# Mutating a nanobody against a Gryllotalpicola LuxR family regulator

Target, a LuxR family transcriptional regulator from Gryllotalpicola (possibly one domain of it): MPEPHDDYDLTGRELQILGLLAHGLTAAAIGRYLRISDRTVRKHLENSYRKLHCSDRLVAVDRARAAGLLPKLPIVPPSAEARES

Starting nanobody: QVQLQESGGGLVQAGGSLRLSCAASGRTSSIHAMGWFRQAPGKEREFVAAIFLKYGLTYDADSVKGRFAISRDNAKNTVYLQMNSLKPEDTAVYYCAAKTRRRYSKSSDRYAYWGQGTQVTVSS

The site combines a helical patch of the target (G12, R13, L15, Q16), an acidic loop (D7, D9) and a largely hydrophobic loop (L69 to K72). From the binder's CDR2, Y55 and L57 cover the helix, while T58 and Y59 follow the hydrophobic loop. From its CDR3, R103, Y104 and S105 meet the acidic loop. Framework residue D60 forms a salt bridge with target K72.

Nothing here is measured: the structures are predictions, and every binding outcome is inferred from them. Residues are numbered sequentially along each chain, without an antibody scheme. All mutations are in the binder, and each mutant is built on and compared with the reference, the best design so far.

## The binder's CDR2 and CDR3 face

Y59F+Y104I is predicted to bind worse than the starting design. In the reference, binder Y59 lies against target L69, L70 and P71 and hydrogen-bonds to the L69 backbone, while binder Y104 touches target D7, L15 and L69. The mutant cannot be placed reliably on the target. Losing the hydroxyl at 59 or the ring at 104 could be responsible, and the pair does not separate them.

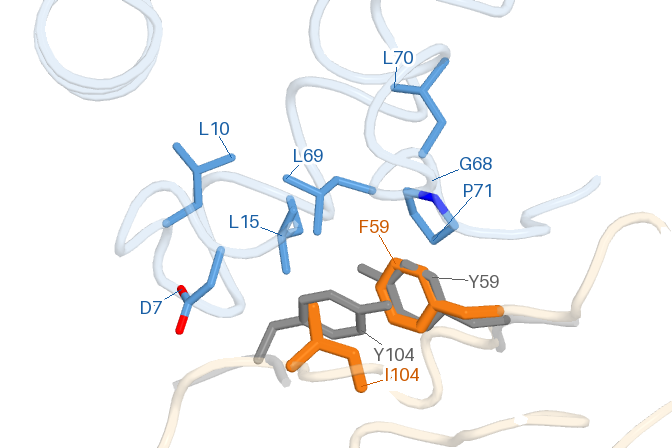
Y59F+Y104I, with old side chains in gray, new ones in orange and target residues, including D7, L15, L69 and P71, in blue. Dashes in these pictures mark polar contacts in a single prediction; the text goes by what most predictions agree on, which may be fewer bonds.

K106R leaves predicted affinity about the same. The lysine only grazes target A67 and G68, whereas the arginine hydrogen-bonds to the G68 backbone, rests against target D6 and bonds to it through its own backbone. Binder F52 also gains contact with target G12. These additions bring no clear benefit, and the reference stays.

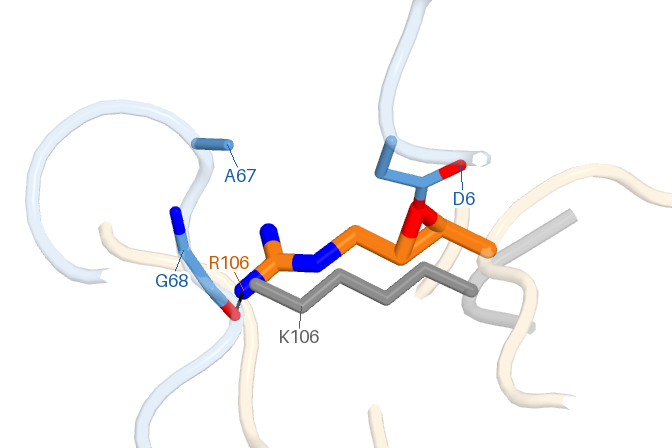
K106R beside target D6, A67 and G68.

With L57I+S105G, computed binding goes down. Binder L57 normally fits among target G12, L15, Q16 and P71, and binder S105 hydrogen-bonds to target D7. No dependable pose emerges for the mutant. Isoleucine branches closer to the backbone and may fit that space poorly, while glycine removes a hydroxyl and may loosen CDR3.

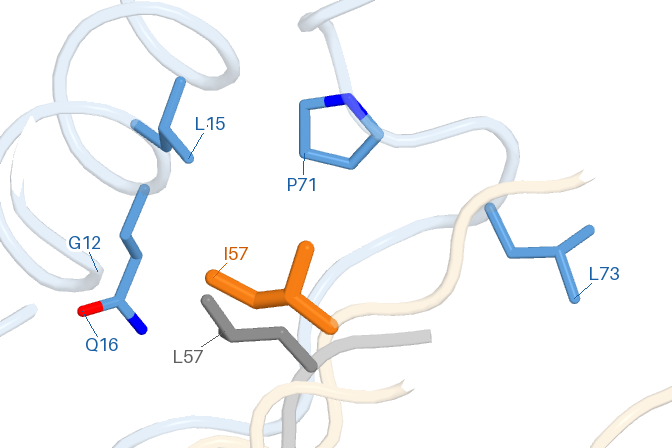
L57I among target G12, L15, Q16, P71 and L73.

Y55V+Y104M is disfavored by the calculation. In the reference, binder Y55 spreads across target G12, R13 and Q16, a span that valine is probably too short to cover. Methionine keeps position 104 hydrophobic but gives up the flat ring against target L15 and L69. The mutant's placement is uncertain, so both explanations are tentative.

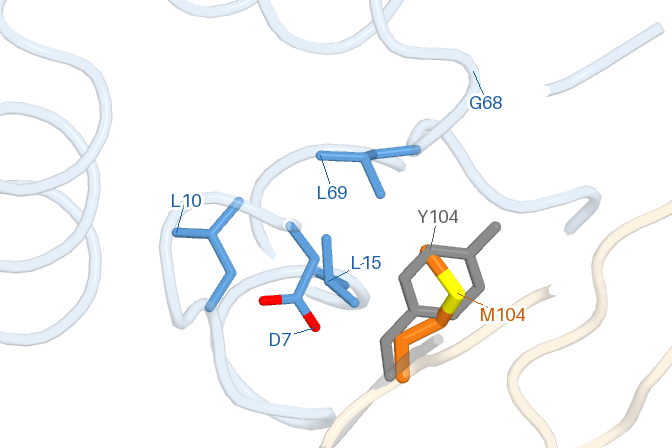
Y104M with target D7, L10, L15, G68 and L69.

For Y59V+Y104H, predicted affinity decreases, and the binder has no well-defined position. Valine cannot reproduce the tyrosine's hydrogen bond to the target L69 backbone, and histidine offers the target's leucines a smaller, more polar ring. Either change could account for the loss. The starting design remains the reference.

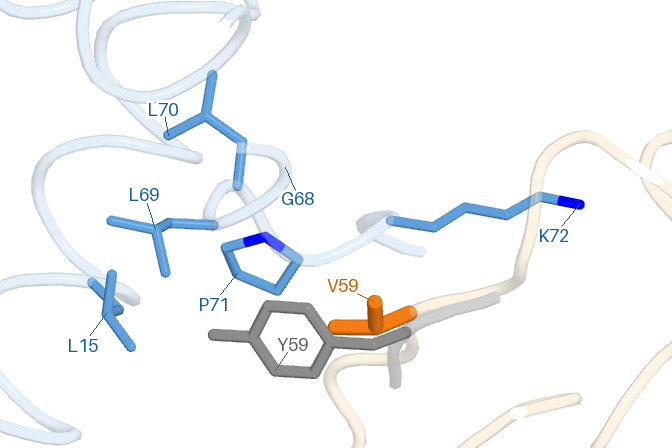
Y59V near target L15 and the loop from G68 to K72.

R103N makes no appreciable difference to computed binding. The arginine forms a salt bridge with target D9, bonds to its backbone and touches target T11, but also sits near the positive target K51. Asparagine hydrogen-bonds to D9 and contacts both it and target L10. Elsewhere, binder F52 picks up target G12 and L15, and binder K106 picks up target D6. These gains and reduced repulsion may offset the lost salt bridge. The mutation is not kept.

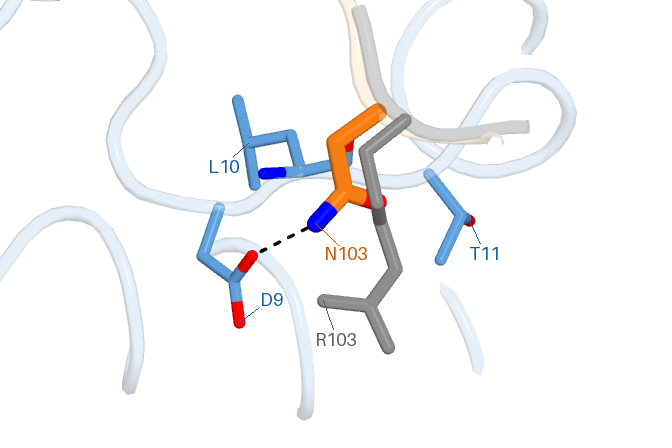
R103N alongside target D9, L10 and T11.

## Around target G12

H32F+F52L is predicted to bind far better and becomes the reference. Neither original residue has a steady target contact. Now F32, in the binder's CDR1, rests on target G12, and binder L52 lightly brushes target G12 and L15, while binder Y55 loses its contact with target Q16. Glycine leaves a helix surface exposed, which plausibly suits a flat, nonpolar ring, and the smaller leucine may make room. Neither mutation is tested alone, so the gain belongs to the pair.

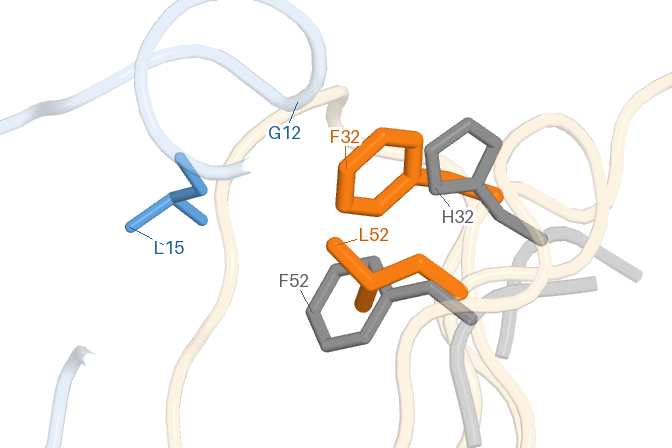
H32F+F52L with target G12 and L15.

## CDR3 beside target G68 and L69

Y104D sends computed binding sharply down. In the new reference, binder Y104 leans on target L69, while the mutant yields no trustworthy complex. Aspartate is short and charged, so it probably cannot cover the leucine, and the target's acidic loop may repel it.

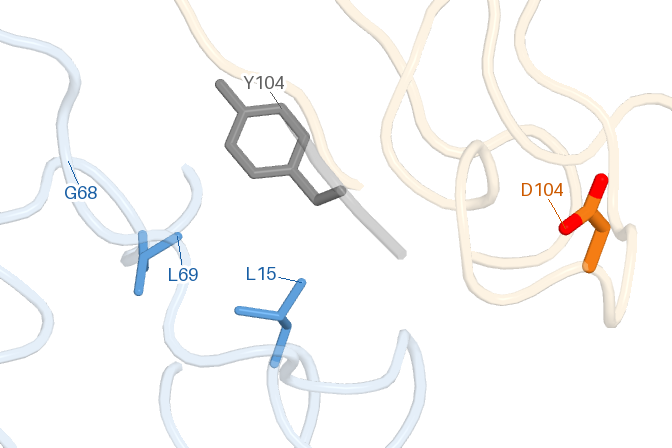
Y104D laid onto the earlier design's pose, with target L15, G68 and L69.

Y104R is also strongly disfavored by the calculation, again with no reliable placement. Arginine has the length that aspartate lacks and the opposite charge, yet it does not substitute either. Together, these single mutants suggest that the surface at target L69 prefers an uncharged ring. The earlier losses with isoleucine, methionine and histidine are compatible with a preference for tyrosine, although each came with a second mutation.

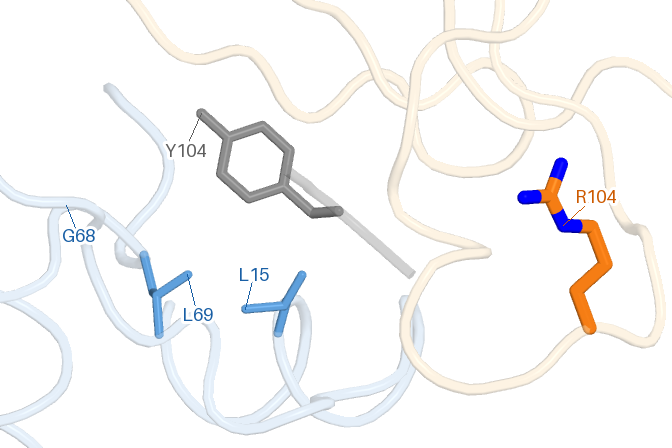
Y104R superimposed on the earlier design's pose, beside target L15, G68 and L69.

K106R, now on the H32F+F52L background, increases predicted affinity and is carried forward. The lysine makes only glancing contact with target A67, and the arginine does the same with target G68, so the contacts do not explain the gain. The same mutation was neutral in the starting design, which suggests that its effect depends on the rest of the binder.

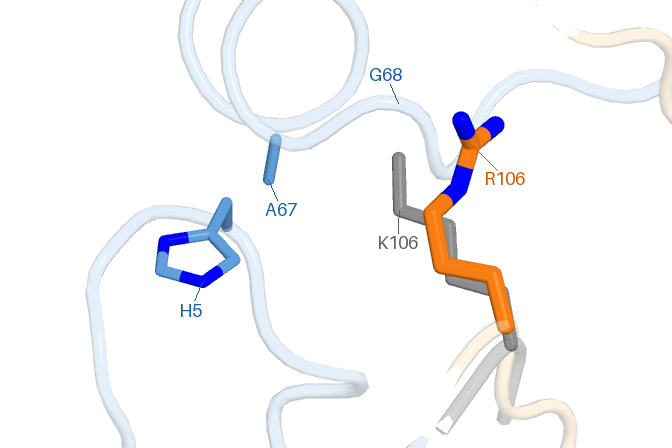
K106R near target H5, A67 and G68.

## CDR2 over the target helix

Y55W+G56Y is predicted to bind far worse. Tryptophan keeps the tyrosine's contacts with target G12 and R13 and adds target Q16. Binder G56 scarcely reaches target K72 and P74, whereas the new tyrosine lies against target E81. The added contacts do not account for the loss. One possibility is that CDR2 needs a backbone shape that glycine adopts more easily than other residues.

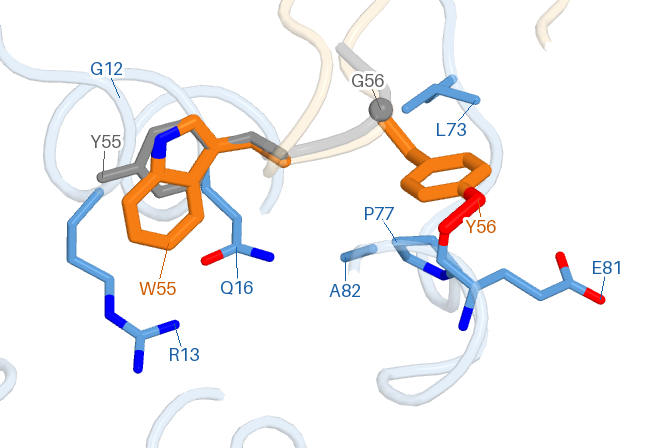
Y55W+G56Y with target residues including G12, R13, Q16 and E81.

With Y55W alone, predicted affinity decreases, though less steeply. Both rings sit on target G12 and R13, so the cause is not evident from the contacts, although the bulkier indole may fit less well. Comparison with the double mutant suggests that G56Y adds a penalty of its own, at least beside tryptophan.

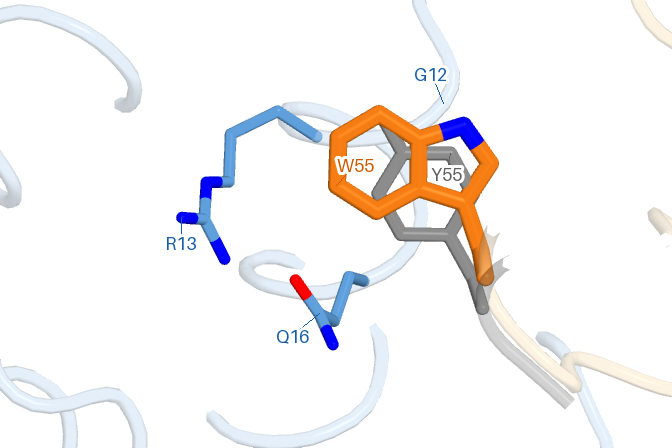
Y55W against target G12, R13 and Q16.

Y55G+G56N brings a large drop in computed binding, and the mutant's pose is unresolved. Glycine at 55 removes the ring that covers target G12 and R13, while asparagine at 56 may restrict the loop. Both mutants that replace binder G56 fare very poorly, but both also change Y55. The reference keeps both residues.

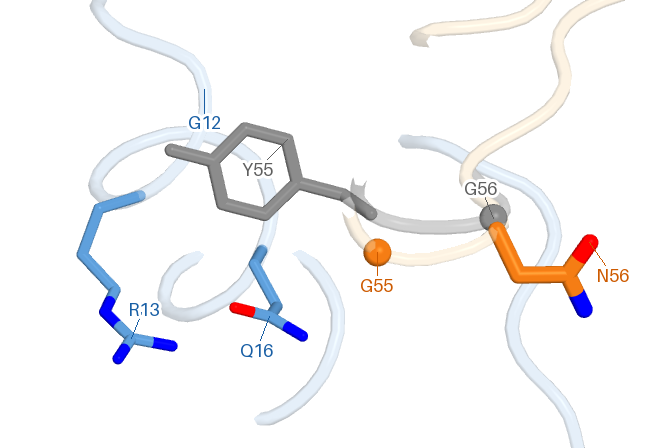
Y55G+G56N beside target G12, R13 and Q16.

## CDR3 outside the contact surface

K99P is favored by the calculation and joins the reference. Neither lysine nor proline holds a steady contact with the target, so any explanation is indirect. Proline restricts the backbone at the base of CDR3 and may help hold the loop in its bound shape. Removing a positive charge could also matter.

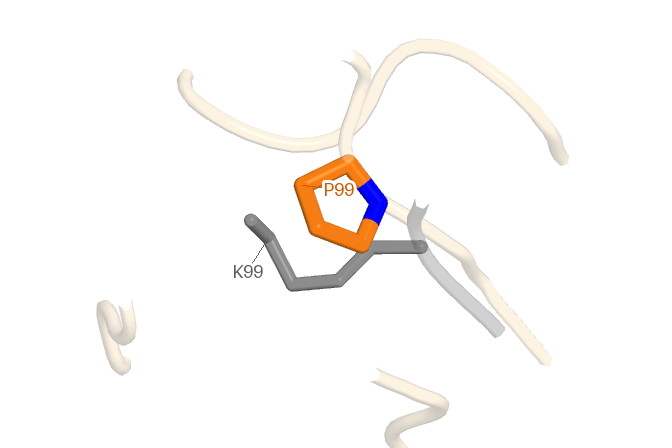
K99P, with no target residue close enough to be drawn.

With R102K+D109S, computed binding goes up, and both mutations are kept. Neither position engages the target consistently, before or after, leaving the gain unexplained by contacts. The pair preserves the positive charge at 102 and removes a negative one at 109, which might alter the shape of CDR3 or suit the target's acidic loop. Their separate contributions are unknown.

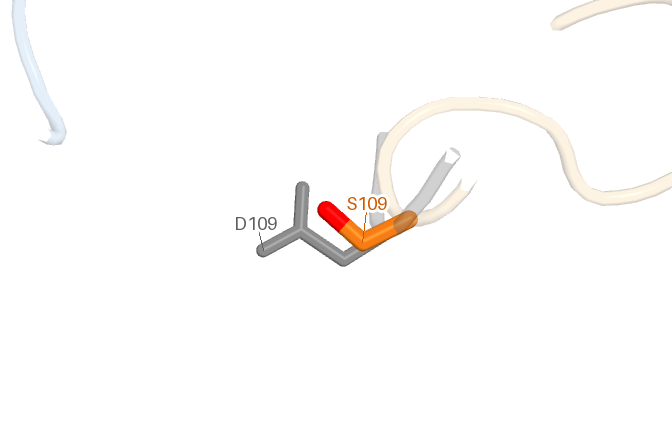
D109S, with no target residue near enough to appear.

## CDR2 facing target L15 and K72

L52M greatly decreases predicted affinity. Leucine just skims target G12 and L15, while methionine presses against both, so closer contact is no guarantee of improvement. The longer, more flexible chain may crowd this spot or cost more to immobilize. A preference for a compact residue would also fit the earlier replacement of phenylalanine, though that came together with H32F. Leucine stays.

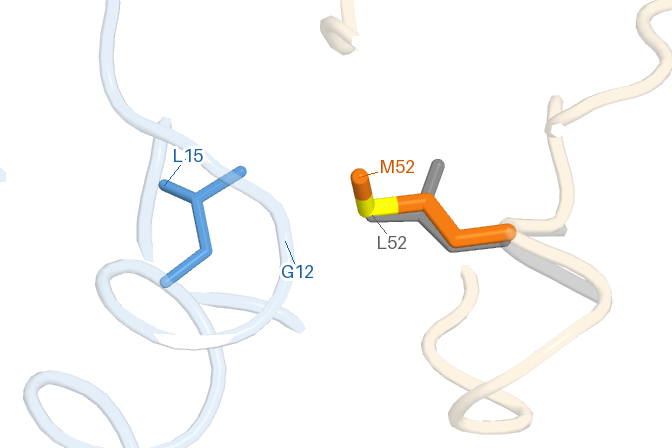
L52M next to target G12 and L15.

T58K is predicted to bind about as well as the reference and is not adopted. The backbone-to-backbone hydrogen bond with target K72 survives, and the new lysine also lies against that residue. The pose shifts: binder L57 gains target I75 and binder D60 gains packing with target K72, while binder Y55 loses target Q16, a contact the reference had regained. A main-chain bond depends little on the side chain, which may explain the tolerance.

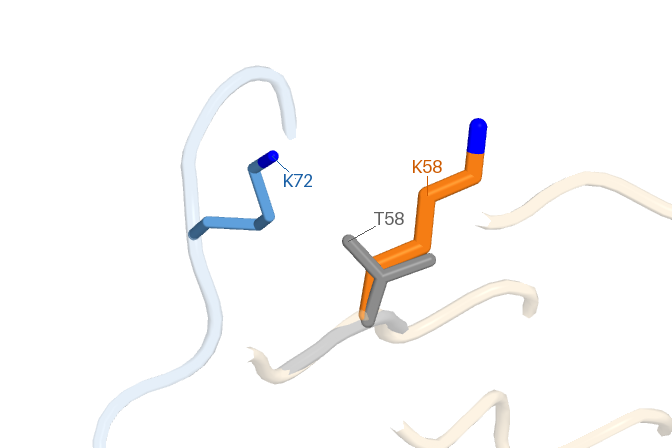
T58K with target K72, the old binder laid onto the new pose.

## The interface as a whole

The best design carries H32F+F52L+K99P+R102K+K106R+D109S. It is predicted to bind far better than the start, and its interface is modelled with confidence.

Final sequence: QVQLQESGGGLVQAGGSLRLSCAASGRTSSIFAMGWFRQAPGKEREFVAAILLKYGLTYDADSVKGRFAISRDNAKNTVYLQMNSLKPEDTAVYYCAAPTRKRYSRSSSRYAYWGQGTQVTVSS

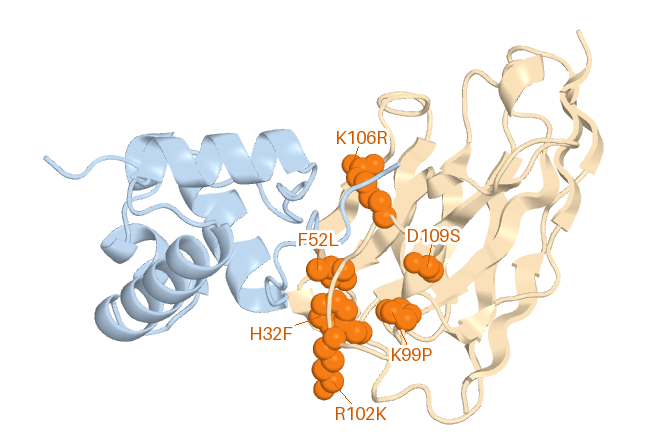
The whole final complex, with the target in pale blue, the binder in pale orange and side chains that differ from the start as orange spheres.

On the target helix, the predictions favor aromatic and aliphatic side chains of well-matched size. Binder F32 covers target G12, binder Y55 spans target G12, R13 and Q16, and binder L57 bridges target L15, Q16 and P71. Beside them, binder position 52 does much better with leucine than methionine.

Along the hydrophobic loop, they favor tyrosines at binder 59 and 104, both against target L69, with Y59 also bonding to its backbone. The evidence for Y104 includes single mutants, while that for L57 and Y59 comes only from pairs. Binder position 58 holds target K72 through its main chain and accepts threonine or lysine.

At the acidic loop, binder R101 and R103 form salt bridges with target D9, although a hydrogen-bonding asparagine served about equally at 103 in the starting design. Elsewhere in CDR3, the calculation favors P99, R106 in the later background, and K102 together with S109, despite little or no target contact.

The predictions argue against a charged residue at binder 104, tryptophan at 55 and methionine at 52. Less certainly, they also argue against shrinking binder Y55 or Y59 and against replacing G56.